# Recognition of an M23 Peptidase Domain by a Three-Helix Minibinder

The target is a Peptidase M23 domain-containing protein from unclassified Desulfobacteraceae.

Target sequence: METRHFGEYLKKCNRLDEAGFQEWIFYPGMLFRSPDKWWGNKGTRPAPHEGLDICLYRTKDGRQIRFDENIKIPVAYNGEVVRIIADFLGKSVYIKHDIRDNAGRYFYSLYGHTLPFDFLRKGSIVNAGDIIGTVSDIRKKTKIFPHLHISMAWISENYPPEKLNWDTIGSSADIILLNPMDALGDQYAVI

Starting binder sequence: LASLYDDSPENRKILEELYEDAEEALEDNPGSKIYQAMREILKEAIEFGYNAEVVKELLEEHFF

Backbone model:
């Protein structure tokens, strides 16, 4: 699967290379399948992390930079928006891509904790690299700093997109989650 | 040092916005025990005038 374009789109649309981007930084709890939270008392998640939380990078001059609500969110592949639902911290956007695996499953990407642009709705057609919104400003709701949650999955051909939500994406037998880290294509550190 | 209670209009507005977010999340995710619990805690916090910063910490610890 060709996934490394998302990281290139994310850096490009936010001009991170011009800001001196060197590498992504993750706390262990931000990683795919982590059993632990990365905020607060760092307690245990109710289920292993369904994706990757992206919000922190190191610059070439050694500074650590956090995302804020100005960070633009690109889509990873051409596709169709099939759901936009509230996730308390913002909105979750589900995109079905015309990419199939050997079992005929469709590839999906999920973008969590977002503020989608007003024009984005179910049925919207998107091209790879298109910007769909920004990271939600969650600072009024929580001390967790603004971040993008991204999930990537193979979903059975007959799975109705209307059933997609946080419960089903993490637990359905018809959904095979993938590690989104490969989509970044850059060096990273876990600290 | 945060006190348990804050009766200011600013505190109430924060709680009401959190409650609206919990209601929207529950509407989009019917049957979610997590969003249902968050909504009930926020309803109680508004009724009794709990400090929003304390309530946010509770939500972060137990529901996020």
């Amino acid at each position: 699967m060709e996934t490394r374009h998302f990281g290139e789109y994310l850096k490009k649309c936010n001009r991170l290379d011009e800001a001196g981007f060197q590498e992504w930084i993750f706390y262990p709890g931000m990683l795919f399948r982590s059993p632990d939270k990365w905020w607060g008392n760092k307690g245990t998640r109710p289920a292993p992390h369904e994706g990757l939380d992206i919000c922190l990078y190191r610059t070439k001059d050694g500074r650590q930079i956090r995302f804020d609500e100005n960070i633009k969110i690109p889509v990873a592949y051409n596709g169709e928006v099939v759901r936009i639902i509230a996730d308390f911290l913002g909105k979750s956007v589900y995109i079905k891509h015309d990419i199939r695996d050997n079992a005929g499953r469709y590839f999906y990407s999920l973008y969590g904790h977002t503020l989608p642009f007003d024009f984005l709705r179910k049925g919207s057609i998107v091209n790879a690299g298109d910007i769909i919104g920004t990271v939600s400003d969650i600072r009024k709701k929580t001390k967790i700093f603004p971040h993008l949650h991204i999930s990537m999955a193979w979903i059975s051909e007959n799975y109705p997109p209307e059933k997609l939500n946080w419960d089903t994406i993490g637990s359905s037998a018809d959904i095979i989650l993938l590690n989104p880290m490969d989509a970044l294509g850059d060096q990273y550190a876990v600290i | 040092l945060a006190s348990l209670y804050d009766d200011s209009p600013e505190n109430r507005k924060i709680l009401e916005e959190l409650y609206e977010d919990a209601e929207e999340a529950l509407e989009d995710n019917p049957g979610s025990k997590i969003y249902q619990a968050m909504r009930e805690i926020l309803k109680e916090a508004i009724e009794f005038g709990y400090n929003a910063e304390v309530v946010k910490e509770l939500l972060e610890e137990h529901f996020f």

Every structure described here, and every effect on binding, is a computational prediction and not a measurement.

## The end of helix 3, beside K37 and N41

The first mutant carries the substitution E61D, near the end of the binder's helix 3. The predicted effect of E61D on binding is favorable, and D61 enters the working design. In the starting design, the backbone of E61 hydrogen-bonds to the target's K37, while its side chain hydrogen-bonds to N41 and packs against it. D61 keeps the K37 bond and the packing, but its side chain now bonds to the backbone of N41. Elsewhere, the binder's L18 gains a contact with the target's F88. Aspartate is the shorter of the two acids, and that length may suit this close approach to N41 better.

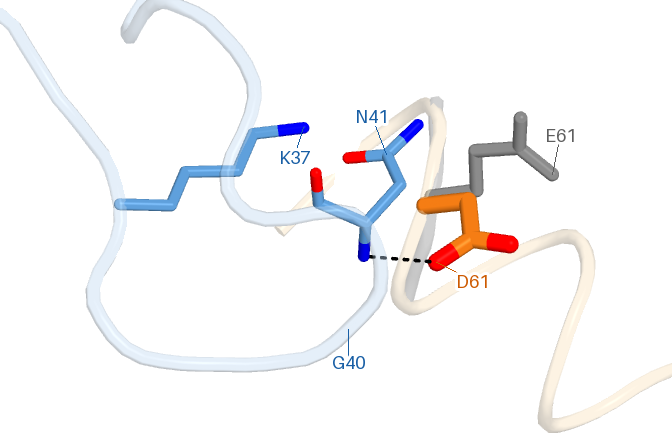
Close-up of E61D, with the old side chain in gray, the new one in orange and the target's K37, G40 and N41 in blue. Dashes in these pictures mark polar contacts in a single prediction; the text goes by what most predictions agree on, which may be fewer bonds.

## From F88 to K91, and back to N41

The next mutant carries L42E, on the binder's helix 2. The way I see it, L42E is a heavy predicted loss for binding, and the working design keeps its leucine. L42 sits at the edge of the interface, in only slight contact with the target's F88. The model of the mutant is too uncertain for its contacts to be read, so nothing can be said about where E42 goes. A plausible reason for the loss is that a charged side chain replaces a greasy one in a largely nonpolar setting.

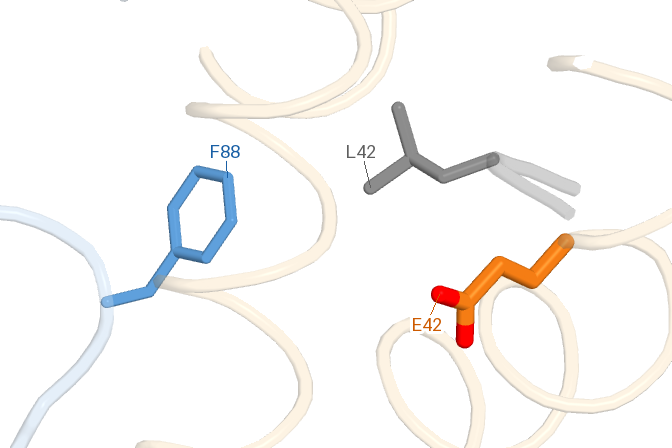
Close-up of L42E, the variant laid onto the earlier design's pose, with the target's F88.

E24K reverses a charge on the binder's helix 1. After E24K, the binder will show, by prediction, rough parity in affinity with the working design, which stays unchanged. E24 packs against the target's A86 and forms a salt bridge with K91. K24 has no salt bridge and only grazes A86. The contacts of L18 with F88 and of A25 with A86 also disappear, as does the bond from D61 to the backbone of N41, while the binder's F63 now reaches F88 and L89. Those new nonpolar contacts may offset what is lost.

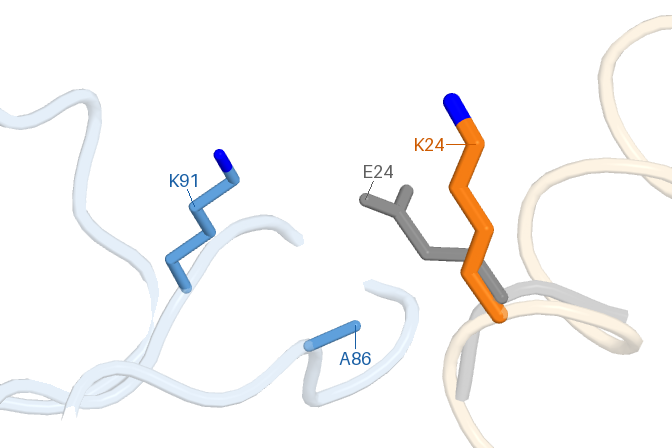
Close-up of E24K, with the target's A86 and K91.

D61I returns to the end of helix 3 and replaces the aspartate with a branched, nonpolar residue. The predicted effect of D61I on binding is detrimental, and D61 stays. The backbone bond to the target's K37 survives, since it does not depend on the side chain. What goes is everything the side chain did at N41, both the hydrogen bond to its backbone and the packing. Isoleucine cannot form a side-chain hydrogen bond, which probably accounts for at least part of the loss.

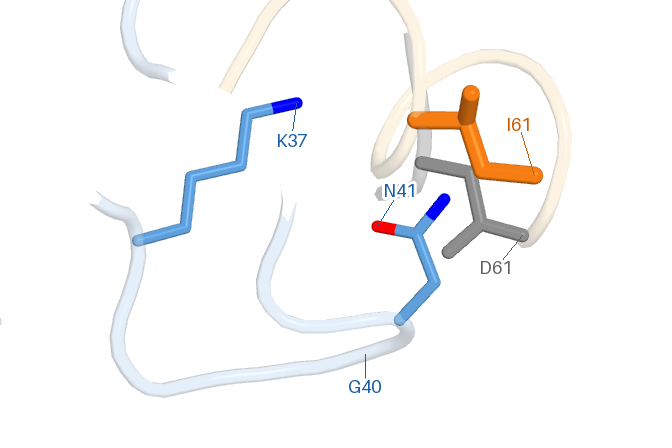
Close-up of D61I, with the target's K37, G40 and N41.

E24W places a large aromatic residue at the helix 1 position that faces A86 and K91. The way I see it, E24W is a predicted loss for binding, so the working design keeps E24. W24, like K24, gives up the salt bridge with the target's K91 and makes only marginal contact with A86. The contact between the binder's L18 and the target's F88 is lost as well. Because the lysine mutant lacks the same salt bridge at little predicted cost, the bulk of tryptophan is the likelier problem.

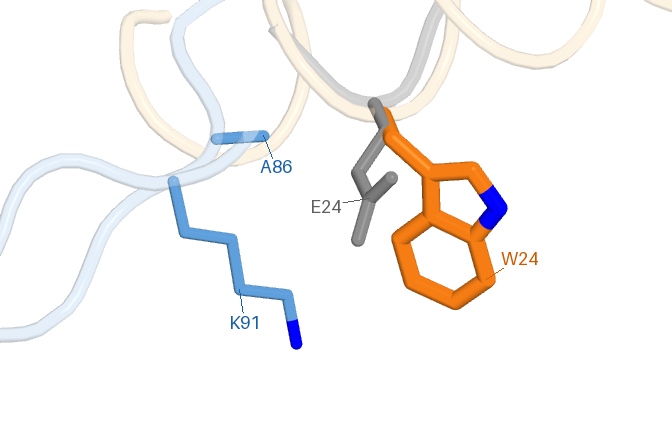
Close-up of E24W, with the target's A86 and K91.

A22G removes a single methyl group from helix 1. After A22G, the binder will show a predicted loss in affinity relative to the working design, and A22 is retained. The alanine packs against the target's F88, whereas G22 scarcely meets it. The binder's F64 also loses its contact with T142. The small methyl group seems to be worth having against the aromatic ring of F88, though glycine also tends to loosen a helix, and the two effects cannot be separated here.

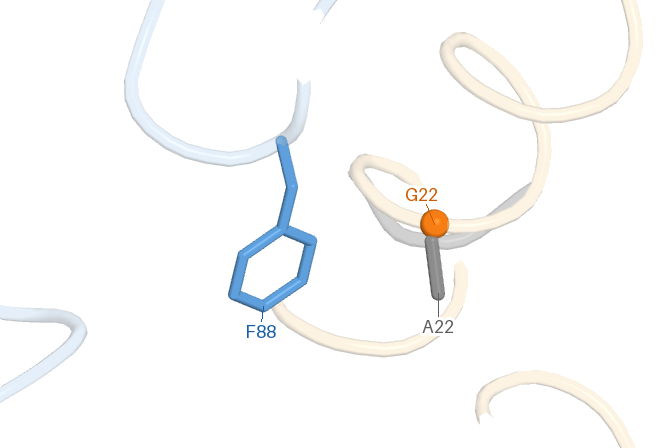
Close-up of A22G, with the target's F88.

## The T142 loop and the A86 strand

E60A trims a helix 3 side chain that lies over the target's loop at T142 and K143. The predicted effect of E60A on binding is detrimental, and E60 remains. In the working design, the E60 side chain hydrogen-bonds to T142 and to the backbone of K143, and packs on T142. Its backbone also bonds to W39, the one contact that A60 retains. The binder gains other contacts, among them a salt bridge from E53 to K143, but L18 loses F88 and F64 loses T142. Alanine has no polar group to replace the lost hydrogen bonds, and the new contacts do not appear to compensate.

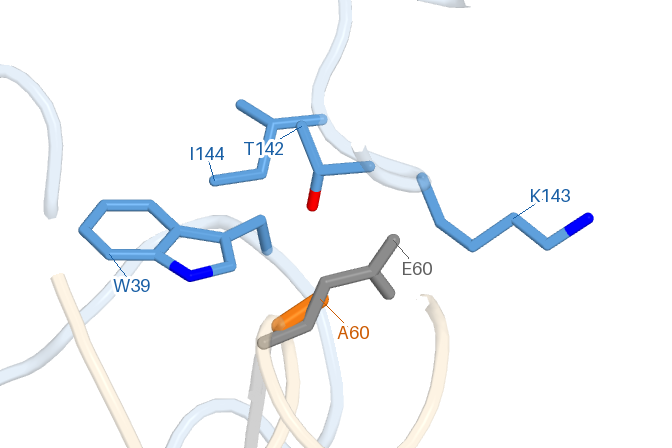
Close-up of E60A, with the target's W39, T142, K143 and I144.

A25N puts a polar amide in the middle of helix 1. The way I see it, A25N is a large predicted loss for binding, and the working design keeps its alanine. A25 packs against both A86 and F88 of the target. The mutant's model is not reliable enough to show which contacts replace these. The likely reason is that asparagine is both larger and more polar than alanine, at a spot where the helix lies against nonpolar side chains.

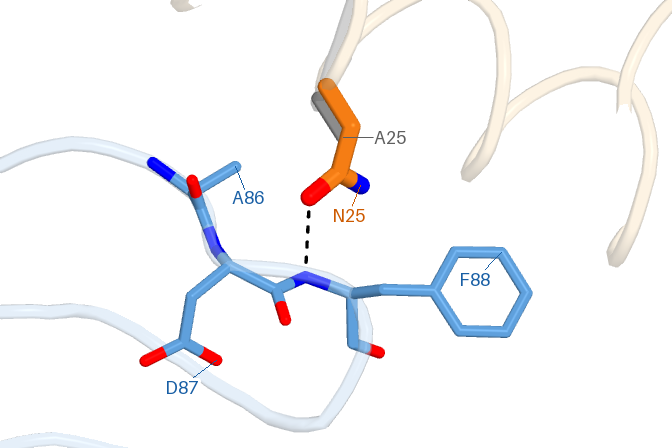
Close-up of A25N, with the target's A86, D87 and F88.

E24L tests a nonpolar side chain of moderate size opposite A86 and K91. After E24L, the binder will show predicted affinity about level with the working design, which keeps E24. The salt bridge to the target's K91 is gone and L24 only brushes A86, yet no other contact changes. Lysine and leucine are thus both tolerated here, while tryptophan is not. This suggests that the salt bridge contributes little, and that size matters more than charge at this position.

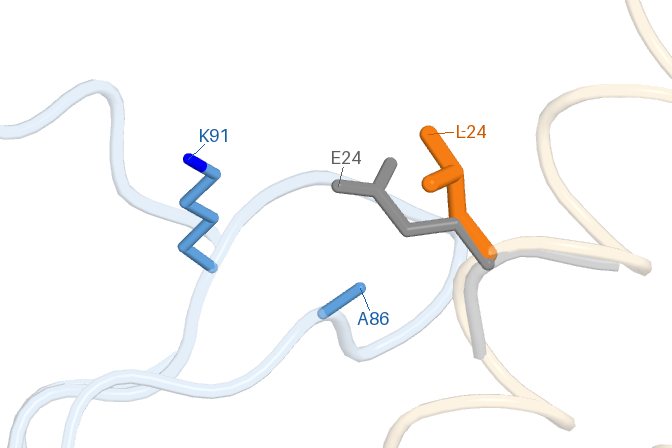
Close-up of E24L, with the target's A86 and K91.

## The corner formed by F88 and K141

L18I changes only the shape of a nonpolar side chain near the start of helix 1. The predicted effect of L18I on binding is detrimental, so L18 stays in place. I18 packs against F88 and K141 of the target, just as L18 does. Around it, the binder's E60 loses its hydrogen bond to T142 but gains a backbone bond to K37 and packing on K143. These contacts do not clearly explain the loss. Isoleucine branches closer to the backbone than leucine, and may simply fit this corner less well.

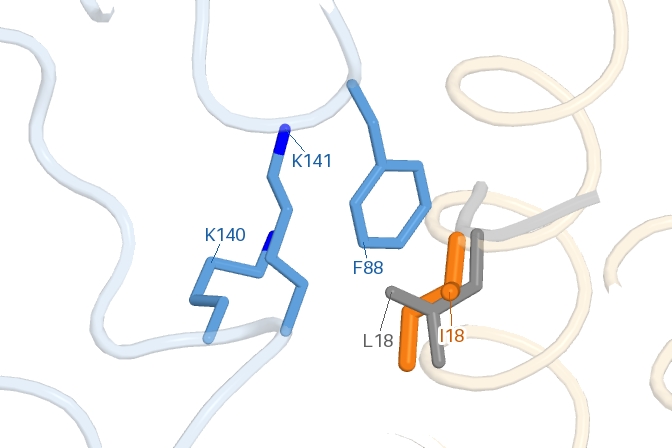
Close-up of L18I, with the target's F88, K140 and K141.

L18Q makes the same position polar. The way I see it, L18Q is a predicted loss for binding, and leucine is kept again. Q18 still packs on the target's F88 and K141, and its side chain adds a hydrogen bond to the backbone of K140. However, the binder's K56 loses its own bond to that backbone, and D61 loses both its bond to N41 and its packing there. New contacts appear at A25, N29 and I34. The gain at K140 thus seems to be offset by losses on helix 3.

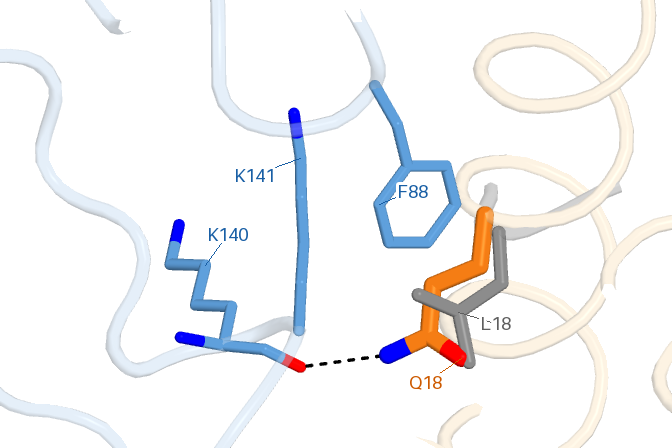
Close-up of L18Q, with the target's F88, K140 and K141.

## The I85 strand and the D87 loop

D28W replaces a small acid near the end of helix 1 with the largest of the aromatic side chains. After D28W, the binder will show a predicted loss in affinity relative to the working design, and D28 is retained. The aspartate packs on the target's I85 and hydrogen-bonds to the backbone of A86. W28 packs on R83 and I85, and its backbone bonds to N165, but the bond to A86 is lost. N29 and G31 of the binder pick up contacts at W166 and D167, while L18, A25 and F64 each lose one. Tryptophan's bulk probably shifts the binder away from its earlier fit.

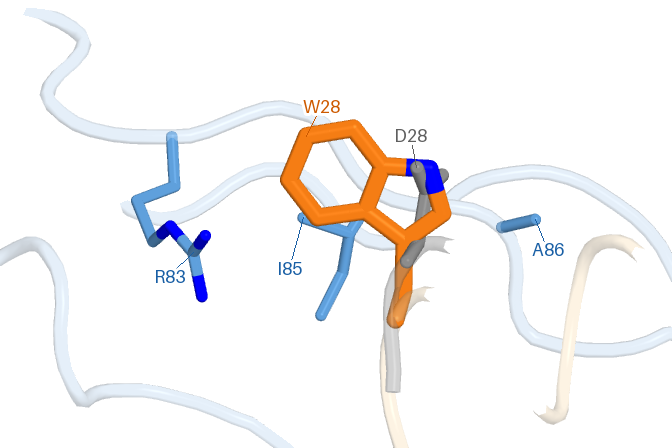
Close-up of D28W, with the target's R83, I85 and A86.

Y35R exchanges an aromatic residue on helix 2 for a positively charged one. The predicted effect of Y35R on binding is strongly detrimental, and the tyrosine stays. Y35 packs against the target's D87, and its side chain hydrogen-bonds to the D87 backbone. R35 merely skims D87 and W166, and forms no salt bridge with D87 despite the opposite charges. Contacts gained by A25, N29 and I34 do not rescue the mutant. The loss of tyrosine's combined packing and hydrogen bonding is the likely cause.

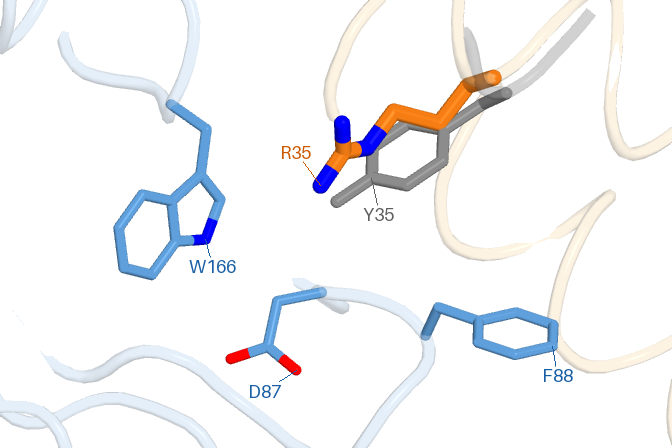
Close-up of Y35R, with the target's D87, F88 and W166.

D28E lengthens the acid at position 28 by one carbon. The way I see it, D28E is a predicted loss for binding, and aspartate is kept. This is instructive, because E28 preserves the packing on the target's I85 and the hydrogen bond to the backbone of A86, and adds a salt bridge with K91. The only recorded loss is the contact between the binder's A25 and A86. The contacts alone do not account for the result, though the longer side chain may disturb the close fit of helix 1.

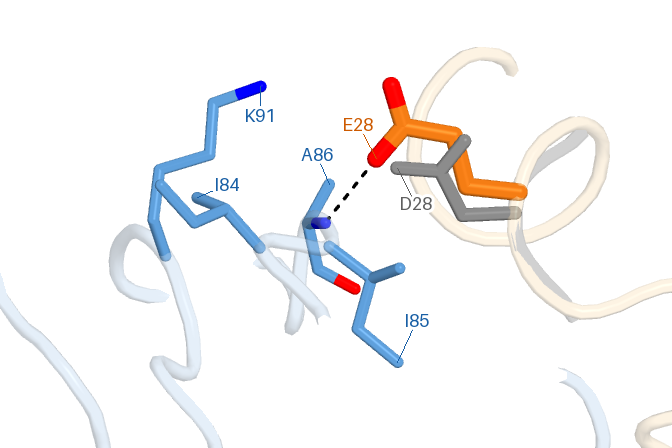
Close-up of D28E, with the target's I84, I85, A86 and K91.

## The C-terminal tail and the start of helix 1

F64L alters the binder's last residue, which lies in a loop after helix 3. After F64L, the binder will show a predicted gain in affinity over the working design, and L64 is carried forward. F64 packs against W39, F88, L89, T142 and I144 of the target, whereas L64 keeps only F88 and I144. E60 gains packing on K143 but loses its hydrogen bond to T142, and L18 loses F88. On contacts alone, a gain is unexpected. Perhaps the smaller leucine is easier to accommodate at the chain's end.

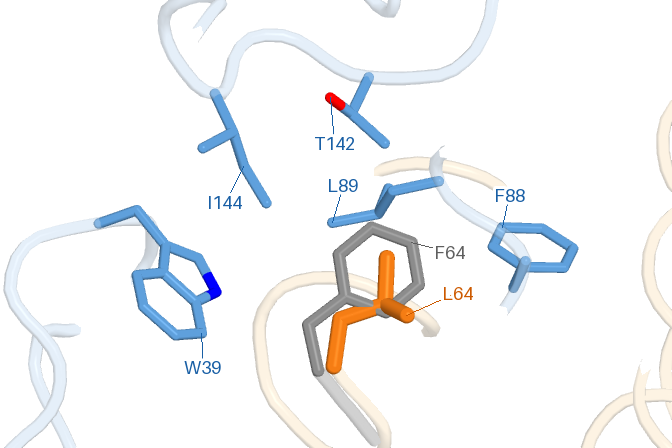
Close-up of F64L, with the target's W39, F88, L89, T142 and I144.

D21A removes an acid from helix 1, in a binder that now carries L64. The predicted effect of D21A on binding is roughly neutral, and the working design keeps D21. The aspartate packs on the target's F88 and K141 and forms a salt bridge with K141. A21 keeps the packing without the salt bridge, and the binder's K56 loses its bond to the backbone of K140. The salt bridge therefore seems to add little, perhaps because such pairs are often exposed to water.

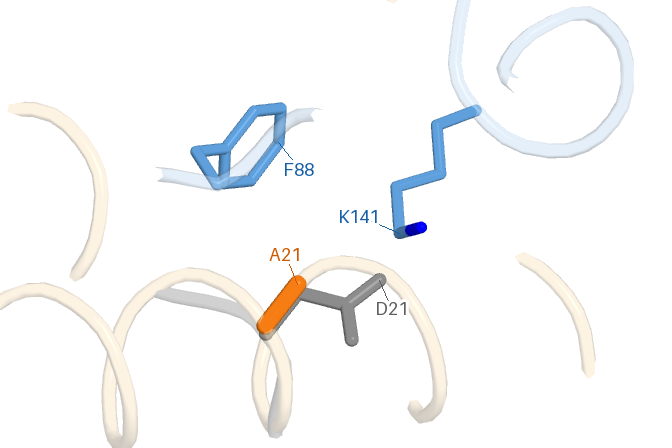
Close-up of D21A, with the target's F88 and K141.

## What this target wants from a binder

The best design by prediction carries E61D and F64L together, and is predicted to bind better than the starting design.

Final binder sequence: LASLYDDSPENRKILEELYEDAEEALEDNPGSKIYQAMREILKEAIEFGYNAEVVKELLEDHFL

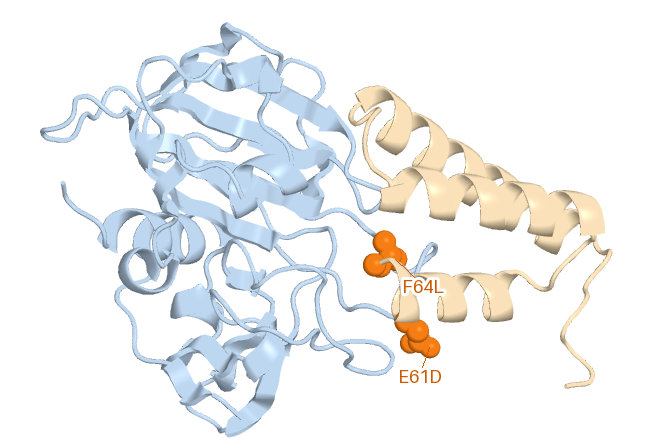
The whole final complex, with the target in pale blue, the binder in pale orange, and the side chains that differ from the starting design as orange spheres.

The predictions favor a compact, mostly nonpolar surface against the target's F88. Helix 1 supplies much of it, with leucine at 18 and alanine at 22 and 25. Isoleucine or glutamine at 18, glycine at 22 and asparagine at 25 all score as losses, the last a large one. On helix 2, leucine at 42 is strongly preferred to glutamate, and at the C-terminus leucine at 64 is preferred to phenylalanine, although the contacts do not say why.

Around this surface, the predictions favor polar side chains that reach the target's backbone. Tyrosine at 35 serves D87, aspartate at 28 serves A86, glutamate at 60 serves K143, and aspartate at 61 serves N41. At 28 and 61, aspartate is favored over glutamate, so the length of the acid matters as well as its charge.

Salt bridges deserve less weight. Those to K91 and K141 can be lost from positions 24 and 21 at little predicted cost, and a new one to K91 does not rescue glutamate at 28. Position 24 accepts glutamate, lysine or leucine, but tryptophan is a predicted loss both there and at 28. Large aromatic residues on this face of helix 1 are therefore best avoided, as is trading a well-placed side chain for a higher count of contacts.